# Shaping a minibinder for a Bifidobacterium helix-turn-helix protein

Our target was a DNA binding HTH domain-containing protein from Bifidobacterium: MDSITTVNLLTTARLGVSHLHTAQMGISMQSMDSMKYSATVAKRVDKALSSAKFSVSEASEKSGIPRVTLTRRLRYPASSPFTVRELHQIAEAIGCDVSEFFVRDKKS

Our starting point was this 65-residue minibinder: SRRYRIIIDAMVFLAKRGFEFTVPEVHPIDYKGIKKILIRYAKELIEKGIDPERAQKFIEKLKAL

A model of the two together, with the target as the first chain:
Amino acid sequence: MDSITTVNLLTTARLGVSHLHTAQMGISMQSMDSMKYSATVAKRVDKALSSAKFSVSEASEKSGIPRVTLTRRLRYPASSPFTVRELHQIAEAIGCDVSEFFVRDKKS
Amino acid sequence: SRRYRIIIDAMVFLAKRGFEFTVPEVHPIDYKGIKKILIRYAKELIEKGIDPERAQKFIEKLKAL
Repeated sequence: MDSITTVNLLTTARLGVSHLHTAQMGISMQSMDSMKYSATVAKRVDKALSSAKFSVSEASEKSGIPRVTLTRRLRYPASSPFTVRELHQIAEAIGCDVSEFFVRDKKS
Repeated sequence: SRRYRIIIDAMVFLAKRGFEFTVPEVHPIDYKGIKKILIRYAKELIEKGIDPERAQKFIEKLKAL
């Protein structure tokens, strides 16, 4: 039983150090395509809001997402990306299909 | 596409049941990685007895991708 506890402590310590290093470097290494995708999703949300004639304030009220949070998602999507729950809430609020935020149009 | 629809539906199903996903974590182009995560989370729902029939159906759909 001591070996299980020791392995857990050592594993946690290594993951903790690894996570710190990875968190500081991960955005620059693994997230280039992810940053572009986060920006693409935010652009699609912004277009959907405009098409539905929703202000950010109206979208915030109807979706239940705080306005500061929604503004941050739209303005800085790479560092503050939308969650799937938030996208679902927005889609319900403006009456569109959440897939429009993820899936490219066939013509694209 | 139907592939993206299955993944999005699974993500919404899981997000409603307490699994948080940010957009970078669920990039549809890397769906092999997303599929594995979604299957793992759906299995967690089954283990907890939360919507196990729907979770199992999502596992089957995800495995067929």

Let's walk across the site. On the binder's first helix, R5 formed a salt bridge with target D97, while I8, M11, V12, A15 and K16 covered target V84, R85, H88, S99 and F102. Binder F21 and V23 made backbone hydrogen bonds with target V84 and F82, and the binder's second helix lay against the target around S34, Y37 and P81.

Every structure here, and every gain, loss or tie, was computed rather than measured. Each round tried one swap on the working design, the best so far, and only improvements were carried forward.

## 1. A15W

We began in the binder's first helix, where A15 rested against target R85 and hydrogen-bonded to it through the backbone. With A15W, predicted binding became far worse, and we kept alanine.

The variant could not be placed reliably on the target. The likely explanation is crowding: where the backbone comes this close, an indole ring has little room.

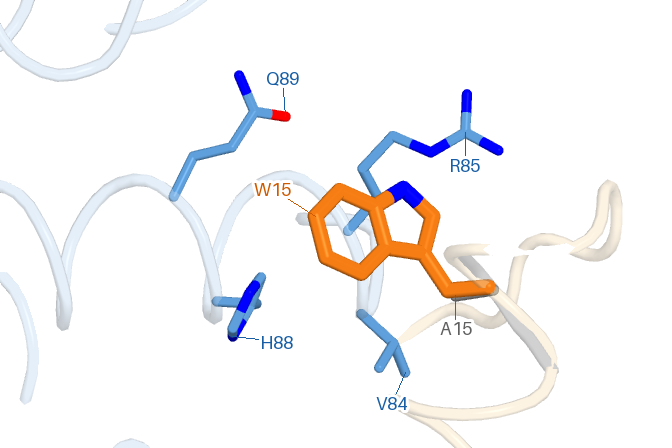
A15W is laid onto the earlier pose near target V84, R85 and H88, with the old side chain gray, the new one orange and target residues blue. The close-ups each come from a single predicted structure, whose polar contacts are dashed; only those that persist from model to model count as bonds in the text.

## 2. Y4M

Binder Y4, near the start of that helix, only grazed target V103. For this binder, Y4M was predicted to be roughly neutral, so tyrosine stayed.

The pose shifted, methionine brushed target Y37 and F102, and binder E20 settled against target T83. Apparently one marginal contact had been traded for others of similar value.

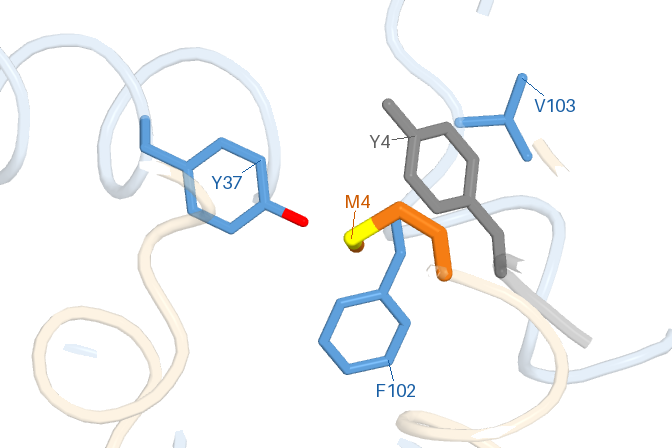
Y4M is shown with target Y37, F102 and V103.

## 3. V26N

In the second helix, binder V26 lightly touched target Y37, V84 and F102. Relative to the working design, computed binding deteriorated with V26N, and we dropped it.

No dependable pose emerged. Those neighbors are largely nonpolar, so an amide may have had to shed water without finding hydrogen-bond partners. Asparagine is also a poor helix former.

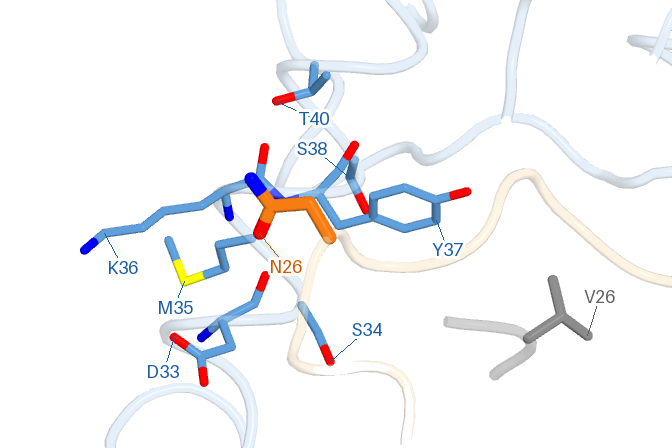
V26N is laid onto the earlier pose beside target D33, S34, Y37 and S38.

## 4. I8F

Binder I8, in the first helix, nestled against target S99 and F102. Swapping in phenylalanine left a weaker predicted binder, so we retained isoleucine.

The binding position became uncertain. Both side chains are hydrophobic, which suggests that the trouble lay in the size and shape of the rigid ring.

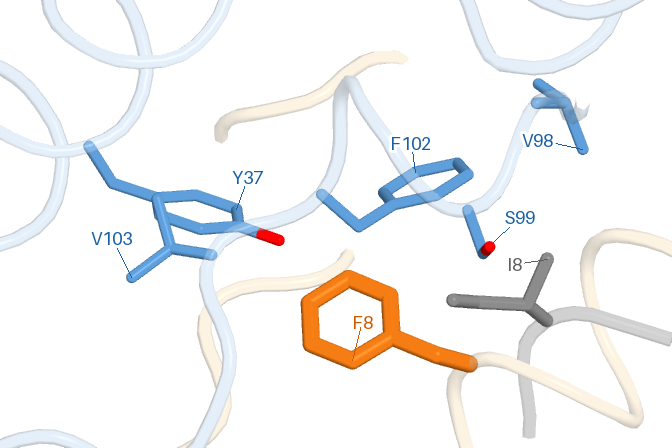
I8F appears among target Y37, S99, F102 and V103.

## 5. P24T

Early in the second helix, binder P24 contacted target S34 and P81. With P24T, modelled binding held about level, and the working design stood.

Threonine kept the contact with target S34 but lost P81, while a shift brought binder V23 against target L87. The gain and loss may have cancelled.

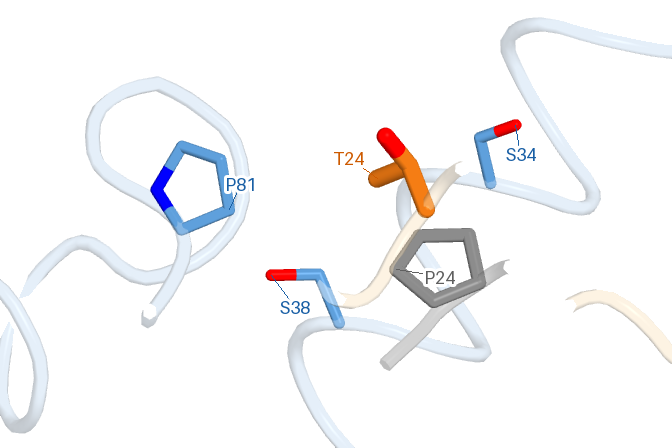
P24T is shown beside target S34, S38 and P81.

## 6. P28D

A turn farther along, binder P28 leaned on target Y37. P28D made little difference to predicted binding and was not adopted.

Aspartate only skimmed target M29 and S34. As the binder moved, however, its V12 met target V84 and its H27 met target D33 and S34, perhaps compensating for the lost proline contact.

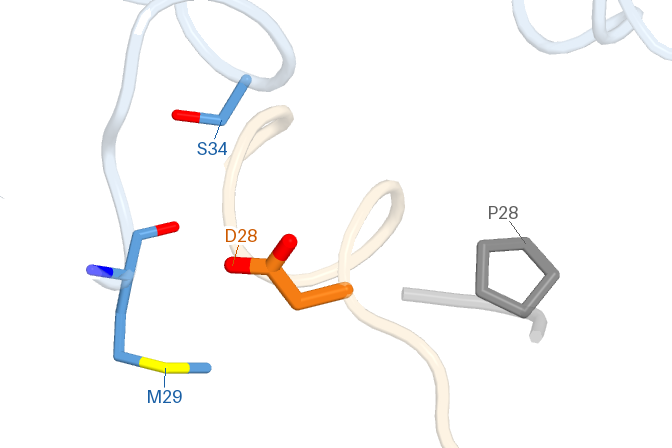
P28D appears near target M29 and S34, with the old binder laid onto the new pose.

## 7. H27I

Next door, binder H27 also lay against target Y37. Compared with the working design, predicted binding fell with H27I, so histidine remained.

We had no trustworthy pose to inspect. One possibility is that a flat, polar imidazole suited the tyrosine and its polar surroundings better than a branched hydrocarbon did.

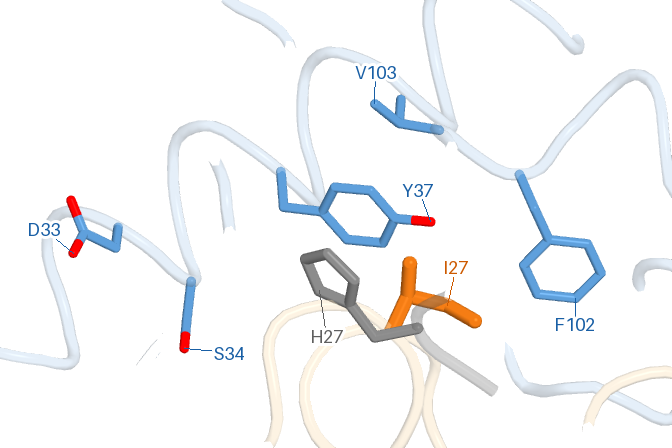
H27I is shown with target D33, S34, Y37 and F102.

## 8. K16E

Back in the first helix, binder K16 rested on target H88. Swapping in glutamate left an about equally good binder in the prediction, and we stayed with lysine.

Glutamate hydrogen-bonded to target H88. Since reversing the charge mattered so little, a positive charge was probably unnecessary here, and the new bond may simply have replaced one to water.

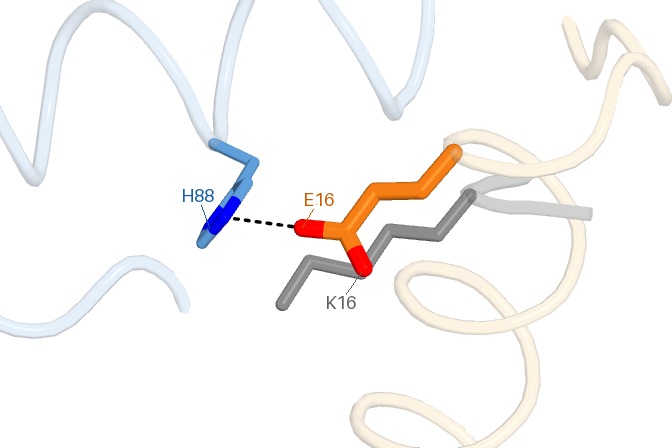
K16E is shown next to target H88.

## 9. E20K

In the connecting loop, binder E20 formed a salt bridge with target R85. With E20K, computed binding held roughly steady, and the swap was set aside.

The pose moved, the bridge disappeared, and lysine made only glancing contact with target T83. That bridge seemingly contributed little in this geometry, as often happens with ion pairs exposed to water.

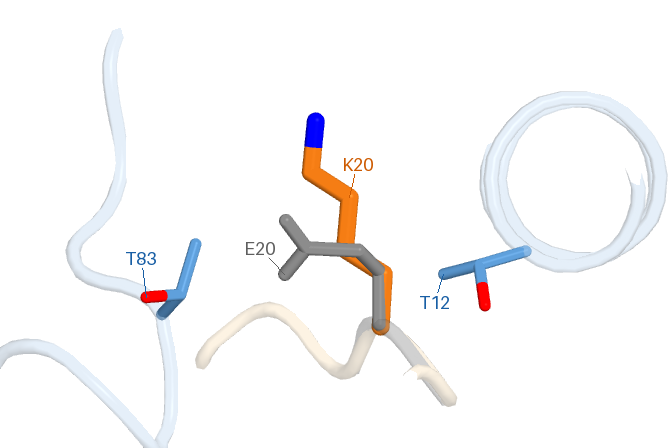
E20K appears near target T12 and T83, with the old binder laid onto the new pose.

## 10. P24A

We returned to binder P24, still touching target S34 and P81. P24A helped predicted binding and entered the working design.

Alanine kept only the contact with target P81, so added contacts cannot explain the gain. Threonine had lost that contact and merely tied. Perhaps a small, helix-friendly residue sat more comfortably here than a ring or a branched side chain.

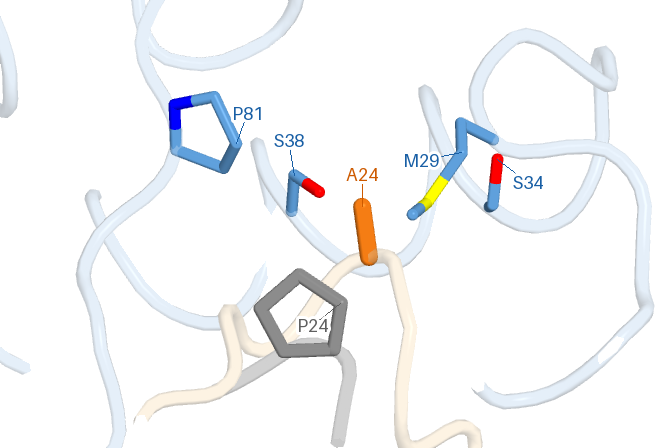
P24A is shown with target S34, S38 and P81.

## 11. Y4R

Binder Y4 still sat at the fringe of the site, just reaching target V103. Relative to the working design, modelled binding improved with Y4R, and we carried it forward alongside P24A.

The pose shifted, yet arginine found no consistent partner, leaving the gain unexplained by contacts. Methionine had been neutral, so arginine's charged guanidinium group may have mattered more than removing the ring.

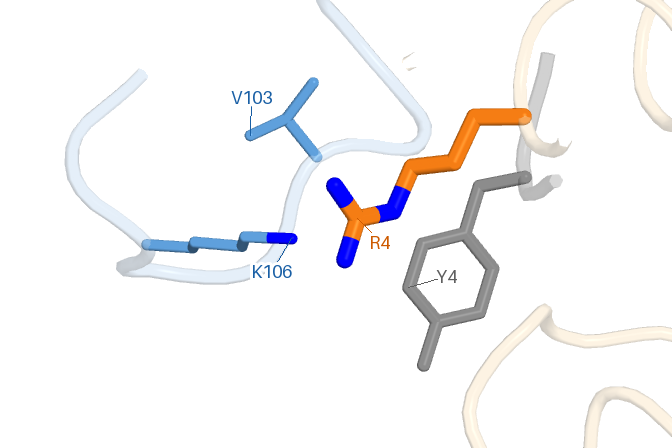
Y4R is shown near target V103 and K106.

## 12. I29M

In the loop after the second helix, binder I29 brushed target D33. Swapping in methionine left predicted affinity much the same, so isoleucine stayed.

Methionine lay against target D105 in an altered pose. A nonpolar chain beside a carboxylate presumably offered little reward.

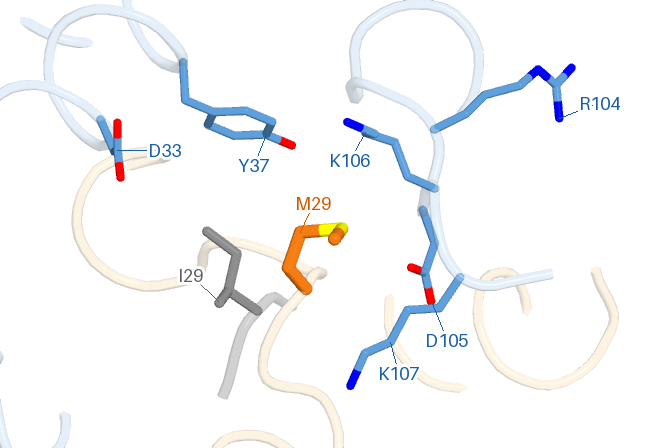
I29M appears with target D33, Y37, R104 and D105.

## 13. R4K

Now consider binder R4, which had no persistent contact with the target. With R4K, predicted binding worsened, and we kept arginine.

The binder shifted, and lysine grazed target R104. Positive charge alone was apparently insufficient. Arginine's broader array of hydrogen-bond donors may have mattered, though these contacts did not establish that.

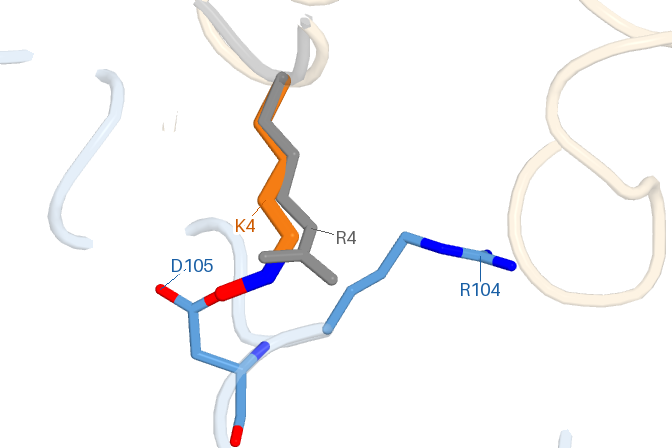
R4K appears near target R104 and D105, with the old binder laid onto the new pose.

## 14. K16L

Binder K16 was still lying against target H88. For this binder, K16L strengthened computed binding, and it joined the working design.

Leucine preserved that contact, while a change in pose let binder E20 hydrogen-bond to target T83. Lysine and glutamate had performed alike, so the histidine ring may have preferred a nonpolar partner that cost less to pull out of water.

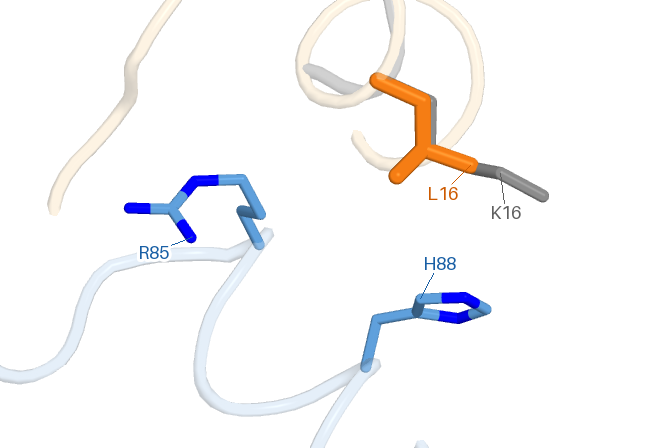
K16L appears beside target R85 and H88, with the old binder laid onto the new pose.

## 15. E25Q

Binder E25, in the second helix, had no regular partner on the target. Against the working design, predicted binding was essentially unchanged by E25Q, which we left behind.

Glutamine skimmed target L9. In the adjusted pose, binder H27 gained contact with target D33, but binder E20 lost its hydrogen bond to target T83, plausibly an even trade.

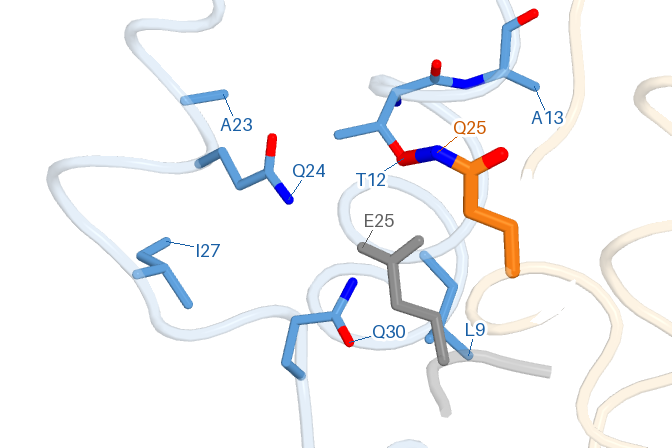
E25Q is shown with target L9, T12, I27 and Q30.

## 16. E20D

By now, binder E20 sat against target T83 and hydrogen-bonded to it. Swapping in aspartate left a stronger predicted binder, and we adopted it.

Aspartate kept those interactions, pressed against target R85 and hydrogen-bonded to the backbone of target V84 and R85. The accompanying shift also brought binder L16 onto target R85. Recall that lysine had tied with glutamate: the advantage probably came from placement, with the shorter chain holding its carboxylate where backbone amides could reach it.

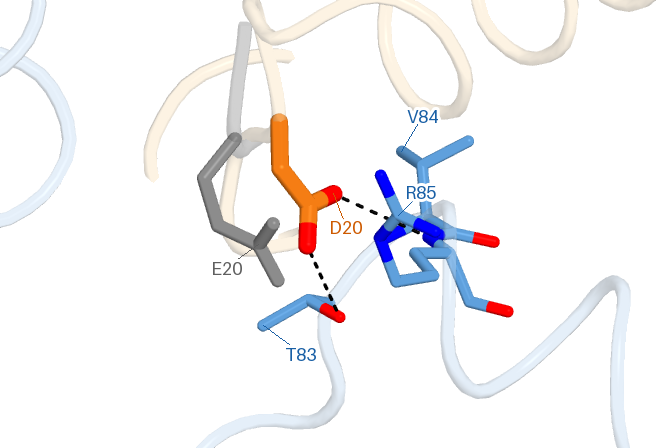
E20D appears with target T83, V84 and R85, with the old binder laid onto the new pose.

## 17. T22L

In the same loop, binder T22 rested on target P81. With T22L, modelled binding worsened, so threonine remained.

Leucine still touched that proline in a shifted pose, so the contacts offer no clear cause. A threonine just before a helix often caps it with its hydroxyl, and leucine may have removed that support.

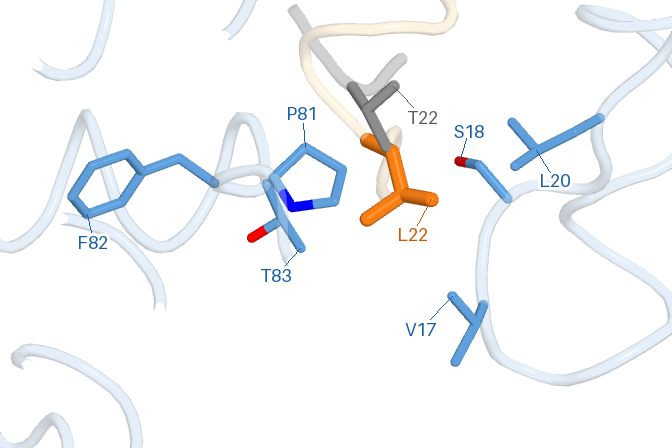
T22L is shown beside target P81, F82 and T83.

## 18. P28E

Binder P28, in the second helix, still leaned on target Y37. P28E helped predicted binding, and we kept it.

The pose moved, and glutamate settled against target S34. Aspartate had only skimmed that serine, so the extra reach may have counted. Bear in mind, though, that aspartate was tried in an earlier working design.

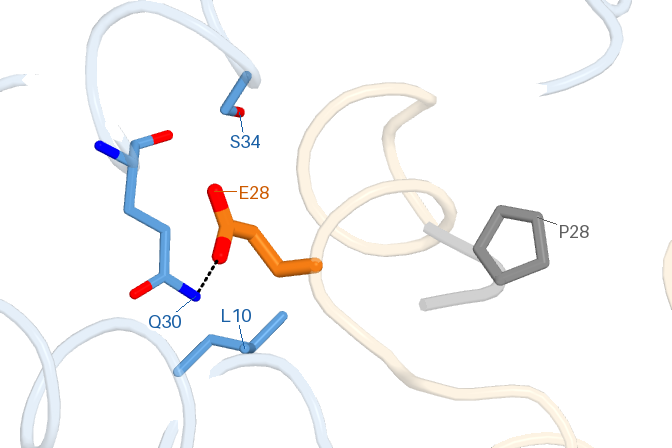
P28E appears near target L10, Q30 and S34, with the old binder laid onto the new pose.

## What this target wants from a binder

The best design carried Y4R+K16L+E20D+P24A+P28E. It had a confidently modelled interface and was predicted to bind far better than the starting design.

Here is its sequence: SRRRRIIIDAMVFLALRGFDFTVAEVHEIDYKGIKKILIRYAKELIEKGIDPERAQKFIEKLKAL

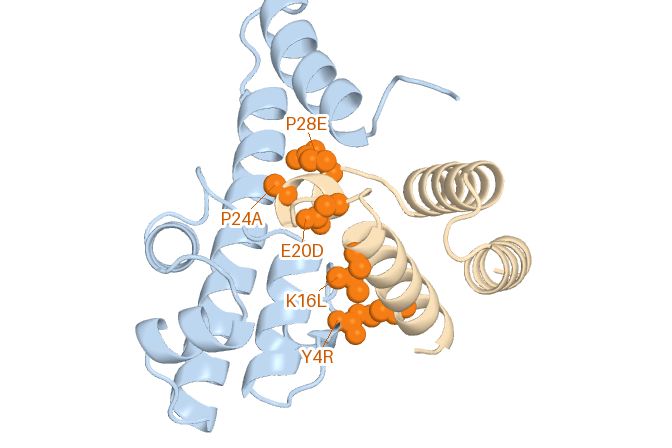
The whole final complex is shown with the target pale blue, the binder pale orange and the side chains that differ from the start as orange spheres.

In this complex, binder R4 hydrogen-bonded to the backbone of target S99 and F102, a possible explanation for arginine's advantage that was not visible when it arrived. Binder D20 also formed a salt bridge with target R85.

So what should you take away? Along the binder's first helix, the predictions favored a closely fitted nonpolar face: I8 and M11 against target F102, a small A15 against target V84 and R85, and V12 and L16 against target H88. Binder R4 and R5 supplied polar links at one end, with R5 bridging to target D97.

In the binder's loop, they favored a short carboxylate at 20 and threonine at 22. The backbone bonds from binder F21 and V23 were present at both start and finish, although neither residue was varied. In the second helix, the preferences were a small alanine at 24, a nonpolar valine at 26, histidine at 27 against target Y37, and glutamate at 28 reaching target S34.

The predictions argued against bulky aromatics at binder positions 8 and 15, lysine in place of R4, leucine at 22, asparagine at 26 and isoleucine at 27. Extra hydrophobic bulk was no general remedy. What they favored was a side chain sized to its spot, with polar groups positioned to reach the target's backbone.